Client: A tyrosine sits on a helix at the site I want to bind, beside a valine and near two acidic residues. The target is a DUF5133 domain-containing protein.

Its sequence is: MLMAHPAVLEELLRRYEELRTRHGEAAARQLEDVSYTLCVSTGTRDIAAALTVARDQLRRSAPRRDDVVSA

My starting minibinder, 75 residues long, is: DPPTGAEEAERILRAIAQLKEEVRKNLAANGGRPDYRPLIQALRRALSDNALTLSDAEVAEIVRLGVRDYRLKNQ

Structure prediction before any mutation:
């Protein structure tokens, strides 16, 4: 996988969440790029699946607070 | 603790943005039928420009997924 590294996935998710609340053509283009990258990184075909896989991978790979629901 | 993770994410996003632009041009110039050879070359160049190294299999997979993503959005 191009981006199995947890820190890369964490940054991509952070950017995705920030960009989805912004306005403007540049923000929309950046959001599309991040979404595509997440899909490629997770081997998925749409952003909803990509977010699920990425979050699960980070949960298993990163030192999180606990294993309670991370929604 | 990886500060390189954020830098690597930025480099990857730059390479991906370059690839997406090349996919768009490629499919527009070829009537919606991809020519994969120049796309693979374009991705290799974008990766090199951003100090990234990937295997041939990873490069091919990324290009294939990029074309698929474009087609799904443009039907």

Consultant: That is the target's Tyr36, which meets both helix 1 and helix 3 of the binder. The structures and effects I describe are computed predictions, plausible but unverified by measurement. Each variant is made from, and compared with, the best binder so far, called the reference.

Client: Give me a call on Lys73Phe: keep, cut, or indifferent?

Consultant: Keep; predicted binding improves greatly. Lys73, on helix 3, only grazes the target's Glu32, whereas phenylalanine lies against its Glu32, Ser35, Tyr36 and Cys39. A flat, nonpolar ring probably covers this patch better than a flexible, charged chain. This becomes the reference.

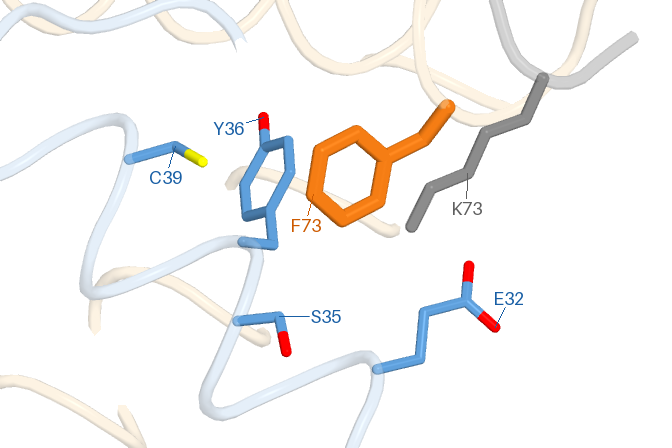
Lys73Phe, with the old side chain gray, the new one orange, and target residues Glu32, Ser35, Tyr36 and Cys39 blue. The close-ups each come from a single predicted structure, whose polar contacts are dashed; the text counts only contacts that most of the models share.

Client: What happens to binding when the binder carries Ile62Leu+Asp69Glu?

Consultant: It is predicted to deteriorate sharply, so both are dropped. Leu62 still touches the target's Val40 but lets go of its Leu2, while Glu69 meets Tyr36 as aspartate does. Helix 3 also loses contacts with the target's Thr44 and Arg45. Either mutation could be responsible.

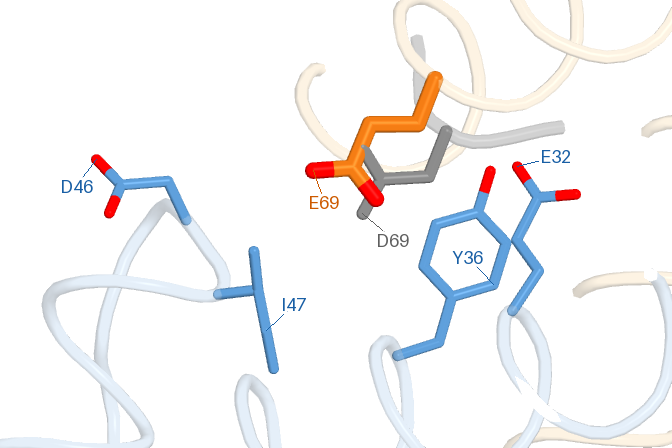
Asp69Glu near target Glu32, Tyr36, Asp46 and Ile47, with the old binder laid onto the new pose.

Client: Does Ile16Leu raise, lower, or preserve binding?

Consultant: It roughly preserves predicted binding, and Ile16 stays. This helix 1 position keeps touching the target's Thr37 and trades Tyr36 for Val40, apparently an even exchange between similarly sized hydrophobic side chains.

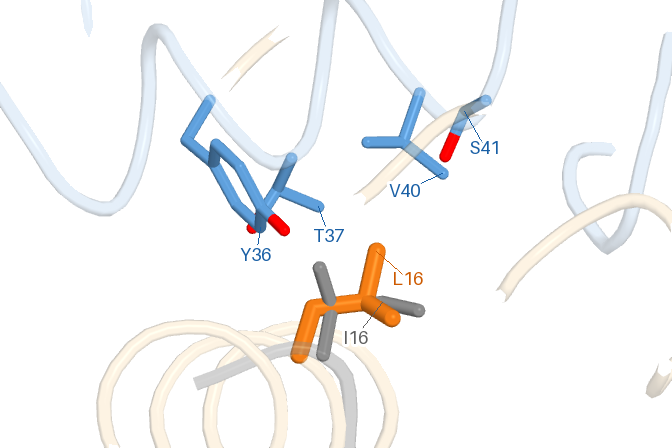
Ile16Leu with target Tyr36, Thr37, Val40 and Ser41.

Client: What does Gly66Arg do to affinity?

Consultant: It greatly reduces predicted affinity, so Gly66 stays. The glycine's backbone hydrogen-bonds to the target's Tyr36, and with arginine the binder has no reliable placement. Helix 3 probably approaches too closely here to fit a long side chain.

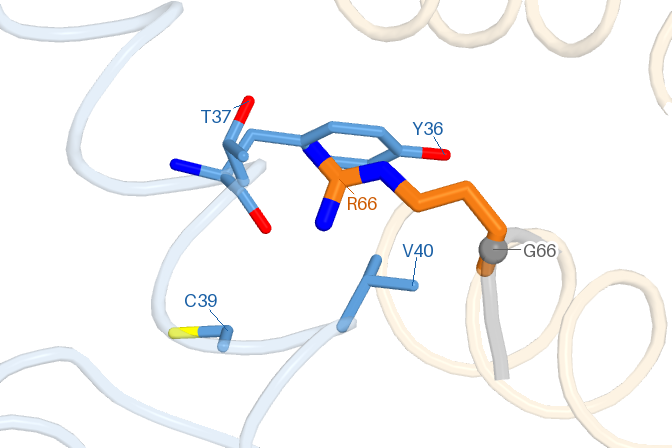
Gly66Arg laid onto the reference pose, with target Tyr36, Thr37, Cys39 and Val40.

Client: Does the Gly5Arg+Ala6Arg variant bind less or more avidly than the reference?

Consultant: Less avidly, by prediction, so neither is kept. Early in helix 1, Arg5 leans on the target's Ala7, which glycine only brushes. Position 6 gives up its contact with the target's Glu11 and brings a positive charge near its Arg14. Repulsion may contribute, though the pair cannot be separated.

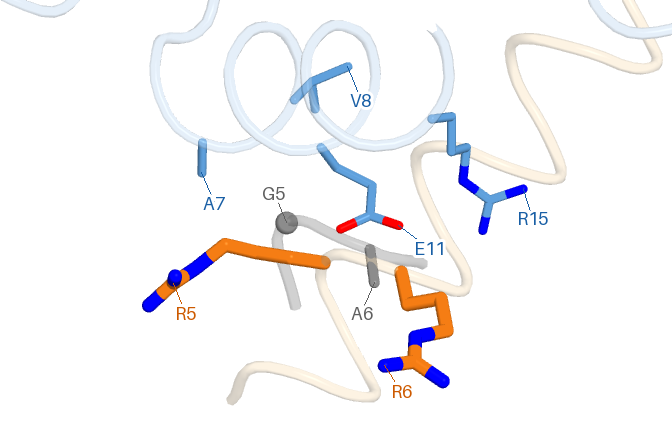
Gly5Arg+Ala6Arg with target Ala7, Val8, Glu11 and Arg15.

Client: Your call on Lys20Ile: keep, cut, or indifferent?

Consultant: Cut; modelled binding worsens greatly. Lys20, on helix 1, forms salt bridges with the target's Glu32 and Asp33 and lies against Tyr36. Isoleucine lacks both the charge and the reach, which probably explains why no dependable complex emerges.

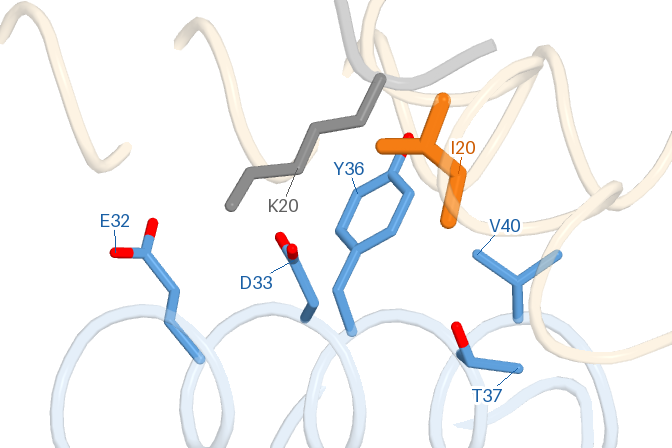
Lys20Ile laid onto the reference pose, with target Glu32, Asp33 and Tyr36.

Client: What happens to binding with Glu61Asp?

Consultant: It is expected to deteriorate sharply, so Glu61 stays. Neither side chain steadily touches the target, so the contacts offer no explanation. Aspartate is a poorer helix former and might unsettle helix 3.

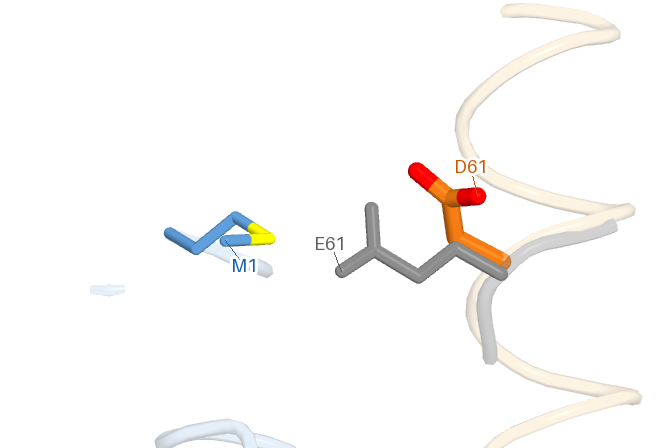
Glu61Asp with target Met1.

Client: Indicate whether Ala9Trp+Arg68Asn raises, lowers, or preserves binding.

Consultant: It greatly lowers predicted binding, and both are dropped. Ala9 nestles among the target's Val8, Glu11 and Leu12, and Arg68 hydrogen-bonds to the backbone of its Thr44. The variant cannot be placed with confidence. Tryptophan may be too bulky, asparagine too short, or both.

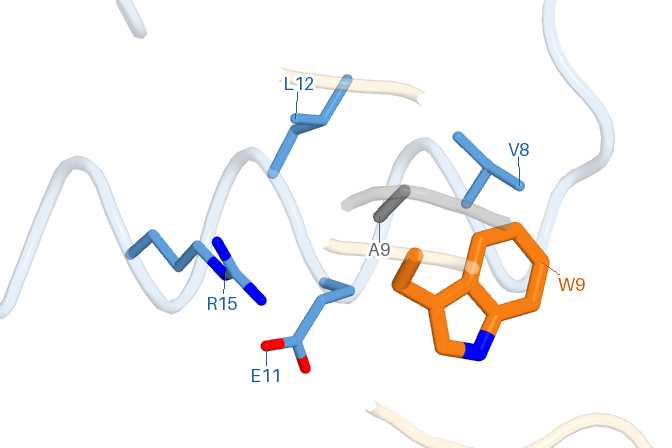
Ala9Trp laid onto the reference pose, with target Val8, Glu11, Leu12 and Arg15.

Client: What does Gly5Asp+Leu19Trp do to affinity?

Consultant: It reduces computed affinity steeply, so the reference stands. Asp5 rests on the target's Ala7, and Trp19 skims its Tyr36, where leucine makes no steady contact. The binder's Arg68 also nears the target's like-charged Arg45. These modest changes do not clearly explain so large a loss.

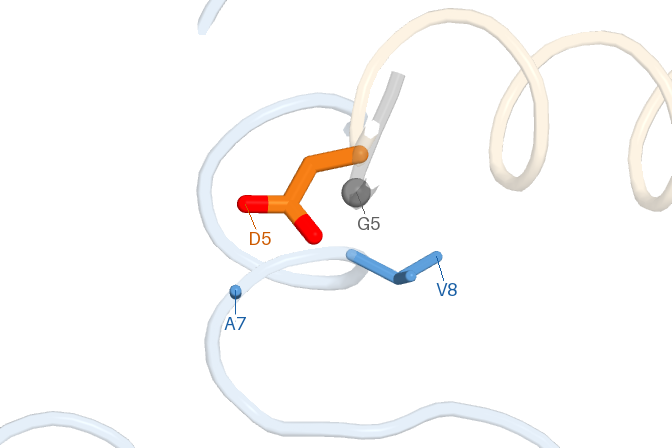
Gly5Asp with target Ala7 and Val8.

Client: Does the Asp69Met variant bind less or more avidly?

Consultant: Less avidly in the model, so it is not kept. Aspartate touches only the target's Tyr36, while methionine also reaches its Cys39, Val40, Thr44 and Arg45. However, the binder's Arg68 loses its hydrogen bond to Thr44. The long side chain may crowd that target loop, so broader contact need not mean a better fit.

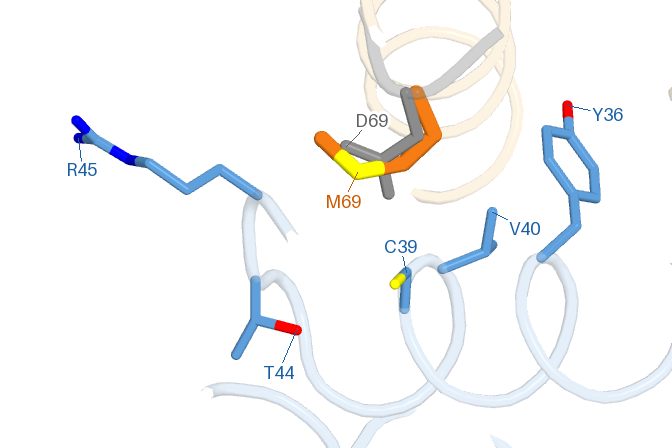
Asp69Met with target Tyr36, Cys39, Val40, Thr44 and Arg45.

Client: Keep, cut, or indifferent on Glu8Leu+Leu65Arg?

Consultant: Keep; predicted binding improves, and both join Phe73 in the reference. Position 8 adds the target's Leu2 to its contact with Val8, a nonpolar patch that should suit leucine. Arg65 retains the contact with the target's Gly43, and also lies against its Val40 and hydrogen-bonds to that residue's backbone. Either or both could supply the gain.

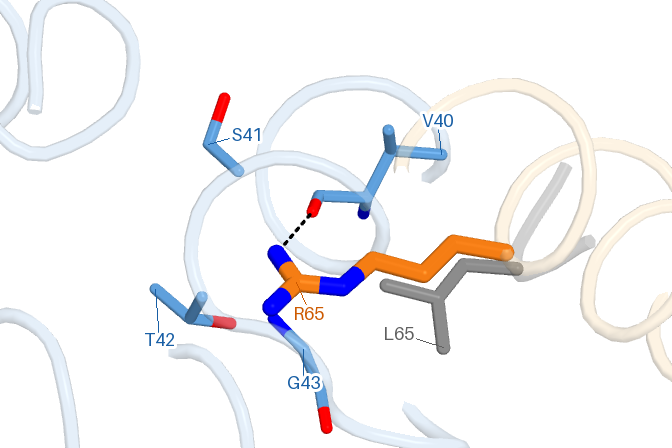
Leu65Arg with target Val40, Ser41, Thr42 and Gly43.

Client: What happens when the binder carries Leu52Ala?

Consultant: Predicted binding deteriorates severely, so Leu52 stays. This loop residue only grazes the target's Leu2, yet with alanine no trustworthy complex appears. That contact seems too slight to explain it; leucine may support the binder's own fold.

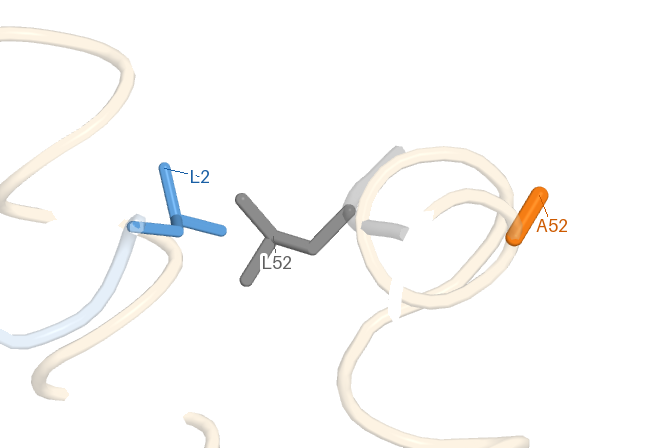
Leu52Ala laid onto the reference pose, with target Leu2.

Client: Does Ala9Tyr raise, lower, or preserve binding?

Consultant: It greatly lowers modelled binding, so Ala9 stays. Tyrosine reaches the target's Arg15 but leaves its Val8. The binder's Glu10 loses its salt bridge to Arg15, and its Ala6 and Ile16 lose contacts too. The ring probably wedges helix 1 away from a surface that alanine fits snugly.

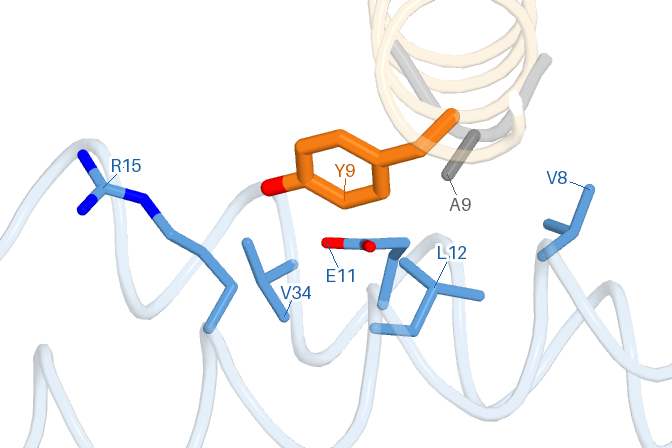
Ala9Tyr with target Val8, Glu11, Leu12, Arg15 and Val34.

Client: What does Leu8Gln+Ile16Phe do to affinity?

Consultant: It reduces expected affinity, and neither is kept. Polar Gln8 holds the target's Val8 but loses its Leu2. Phe16 retains the target's Met3, Thr37 and Val40 but loses Tyr36. Poorer nonpolar packing at either position could account for it.

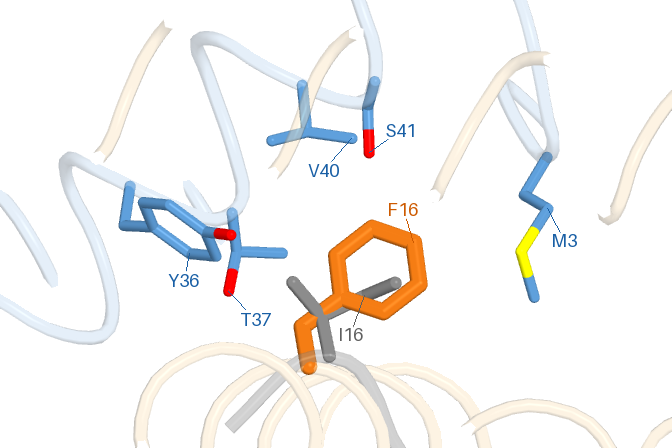
Ile16Phe with target Met3, Tyr36, Thr37 and Val40.

Client: Does Ala9Arg+Arg65Lys bind less or more avidly than the reference?

Consultant: Far less avidly, by prediction, so both are dropped. The variant finds no convincing position on the target. Arginine may overfill alanine's space by the target's Val8, Glu11 and Leu12, as tyrosine seems to, but lysine may also miss the hydrogen bond to its Val40.

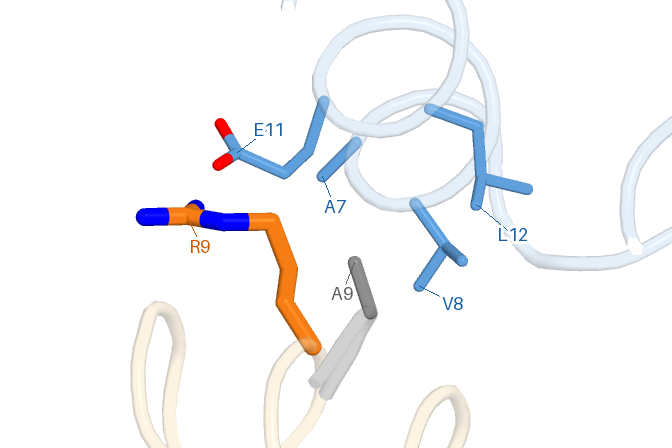
Ala9Arg with target Ala7, Val8, Glu11 and Leu12.

Client: Give me a call on Asp56Ala.

Consultant: Cut; computed binding worsens greatly. Neither residue at this helix 3 position steadily touches the target, yet the binder's Ala9 loses the target's Val8, and Ile16 loses its Thr37 and Val40. The effect looks indirect, perhaps through the arrangement of the binder's helices.

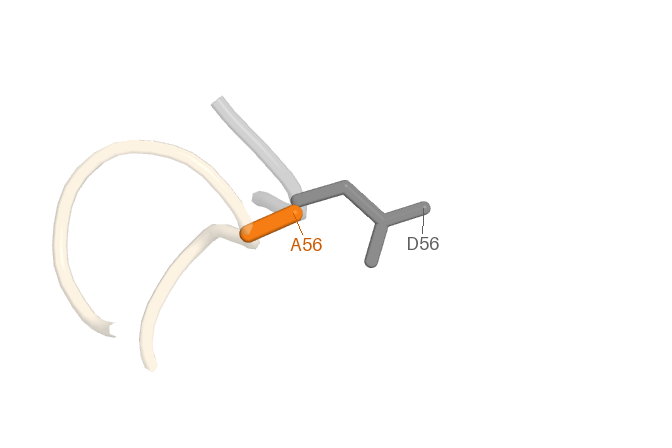
Asp56Ala, with no target residue close enough to be drawn.

Client: What happens to binding with Ile12Asp?

Consultant: It is predicted to deteriorate sharply, so Ile12 stays. This helix 1 isoleucine sits against the target's Leu2, Met3 and Val8, and the variant's placement is uncertain. Burying a charge among those nonpolar residues is probably costly.

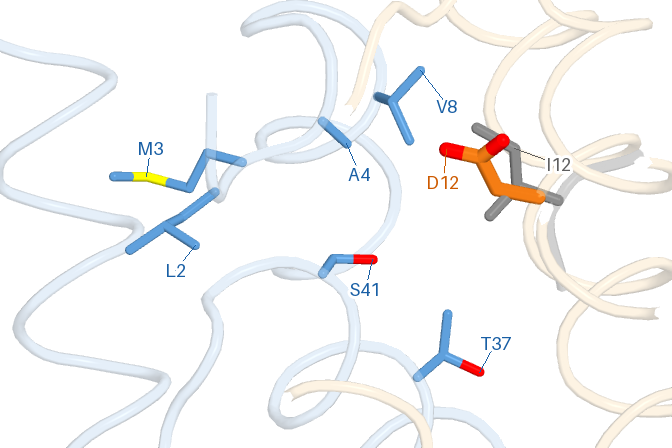
Ile12Asp with target Leu2, Met3, Val8 and Thr37.

Client: Indicate whether Asp69Val raises, lowers, or preserves binding.

Consultant: It raises predicted binding and joins the reference. Valine keeps the contact with the target's Tyr36 and adds its Cys39. A compact nonpolar side chain seems to suit this spot better than charged aspartate or long methionine.

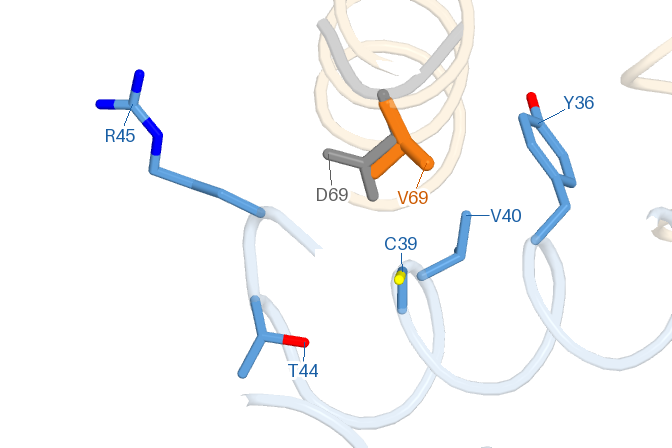
Asp69Val with target Tyr36, Cys39, Val40, Thr44 and Arg45.

Client: Which design is best overall?

Consultant: The one carrying Glu8Leu+Leu65Arg+Asp69Val+Lys73Phe. It is predicted to bind far better than the start, with a confidently modelled interface.

Its sequence is: DPPTGAELAERILRAIAQLKEEVRKNLAANGGRPDYRPLIQALRRALSDNALTLSDAEVAEIVRRGVRVYRLFNQ

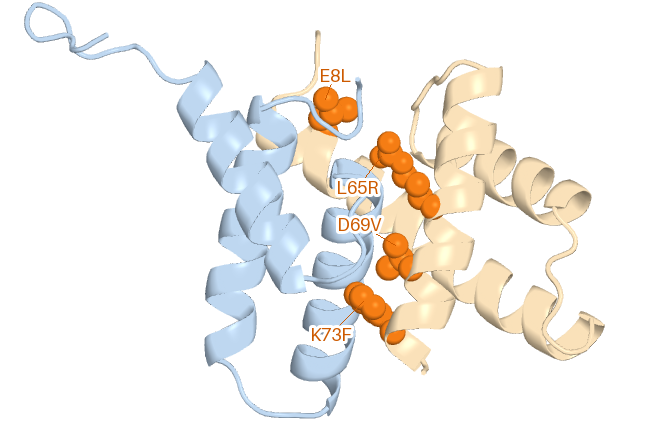
The final complex, with the target pale blue, the binder pale orange, and side chains that differ from the start as orange spheres.

Client: What does this target want from a binder?

Consultant: The predictions favor nonpolar cover around the target's Tyr36 and Cys39, supplied by an aromatic Phe73 and a compact Val69 on helix 3, with Gly66 allowing a close approach. On helix 1, they favor a small Ala9, a hydrophobic Ile12 against the target's Met3 and Val8, isoleucine or leucine at 16, and a positive Lys20 facing its Glu32 and Asp33. Leu8 and Arg65 are favored as a pair, offering nonpolar contact and a hydrogen bond to the target's backbone.

They disfavor bulk at binder positions 9 and 66, a negative charge at 12, methionine at 69, and loss of the charge at 20. They also favor leaving the binder's Leu52, Asp56 and Glu61 alone, even though these make little or no contact with the target.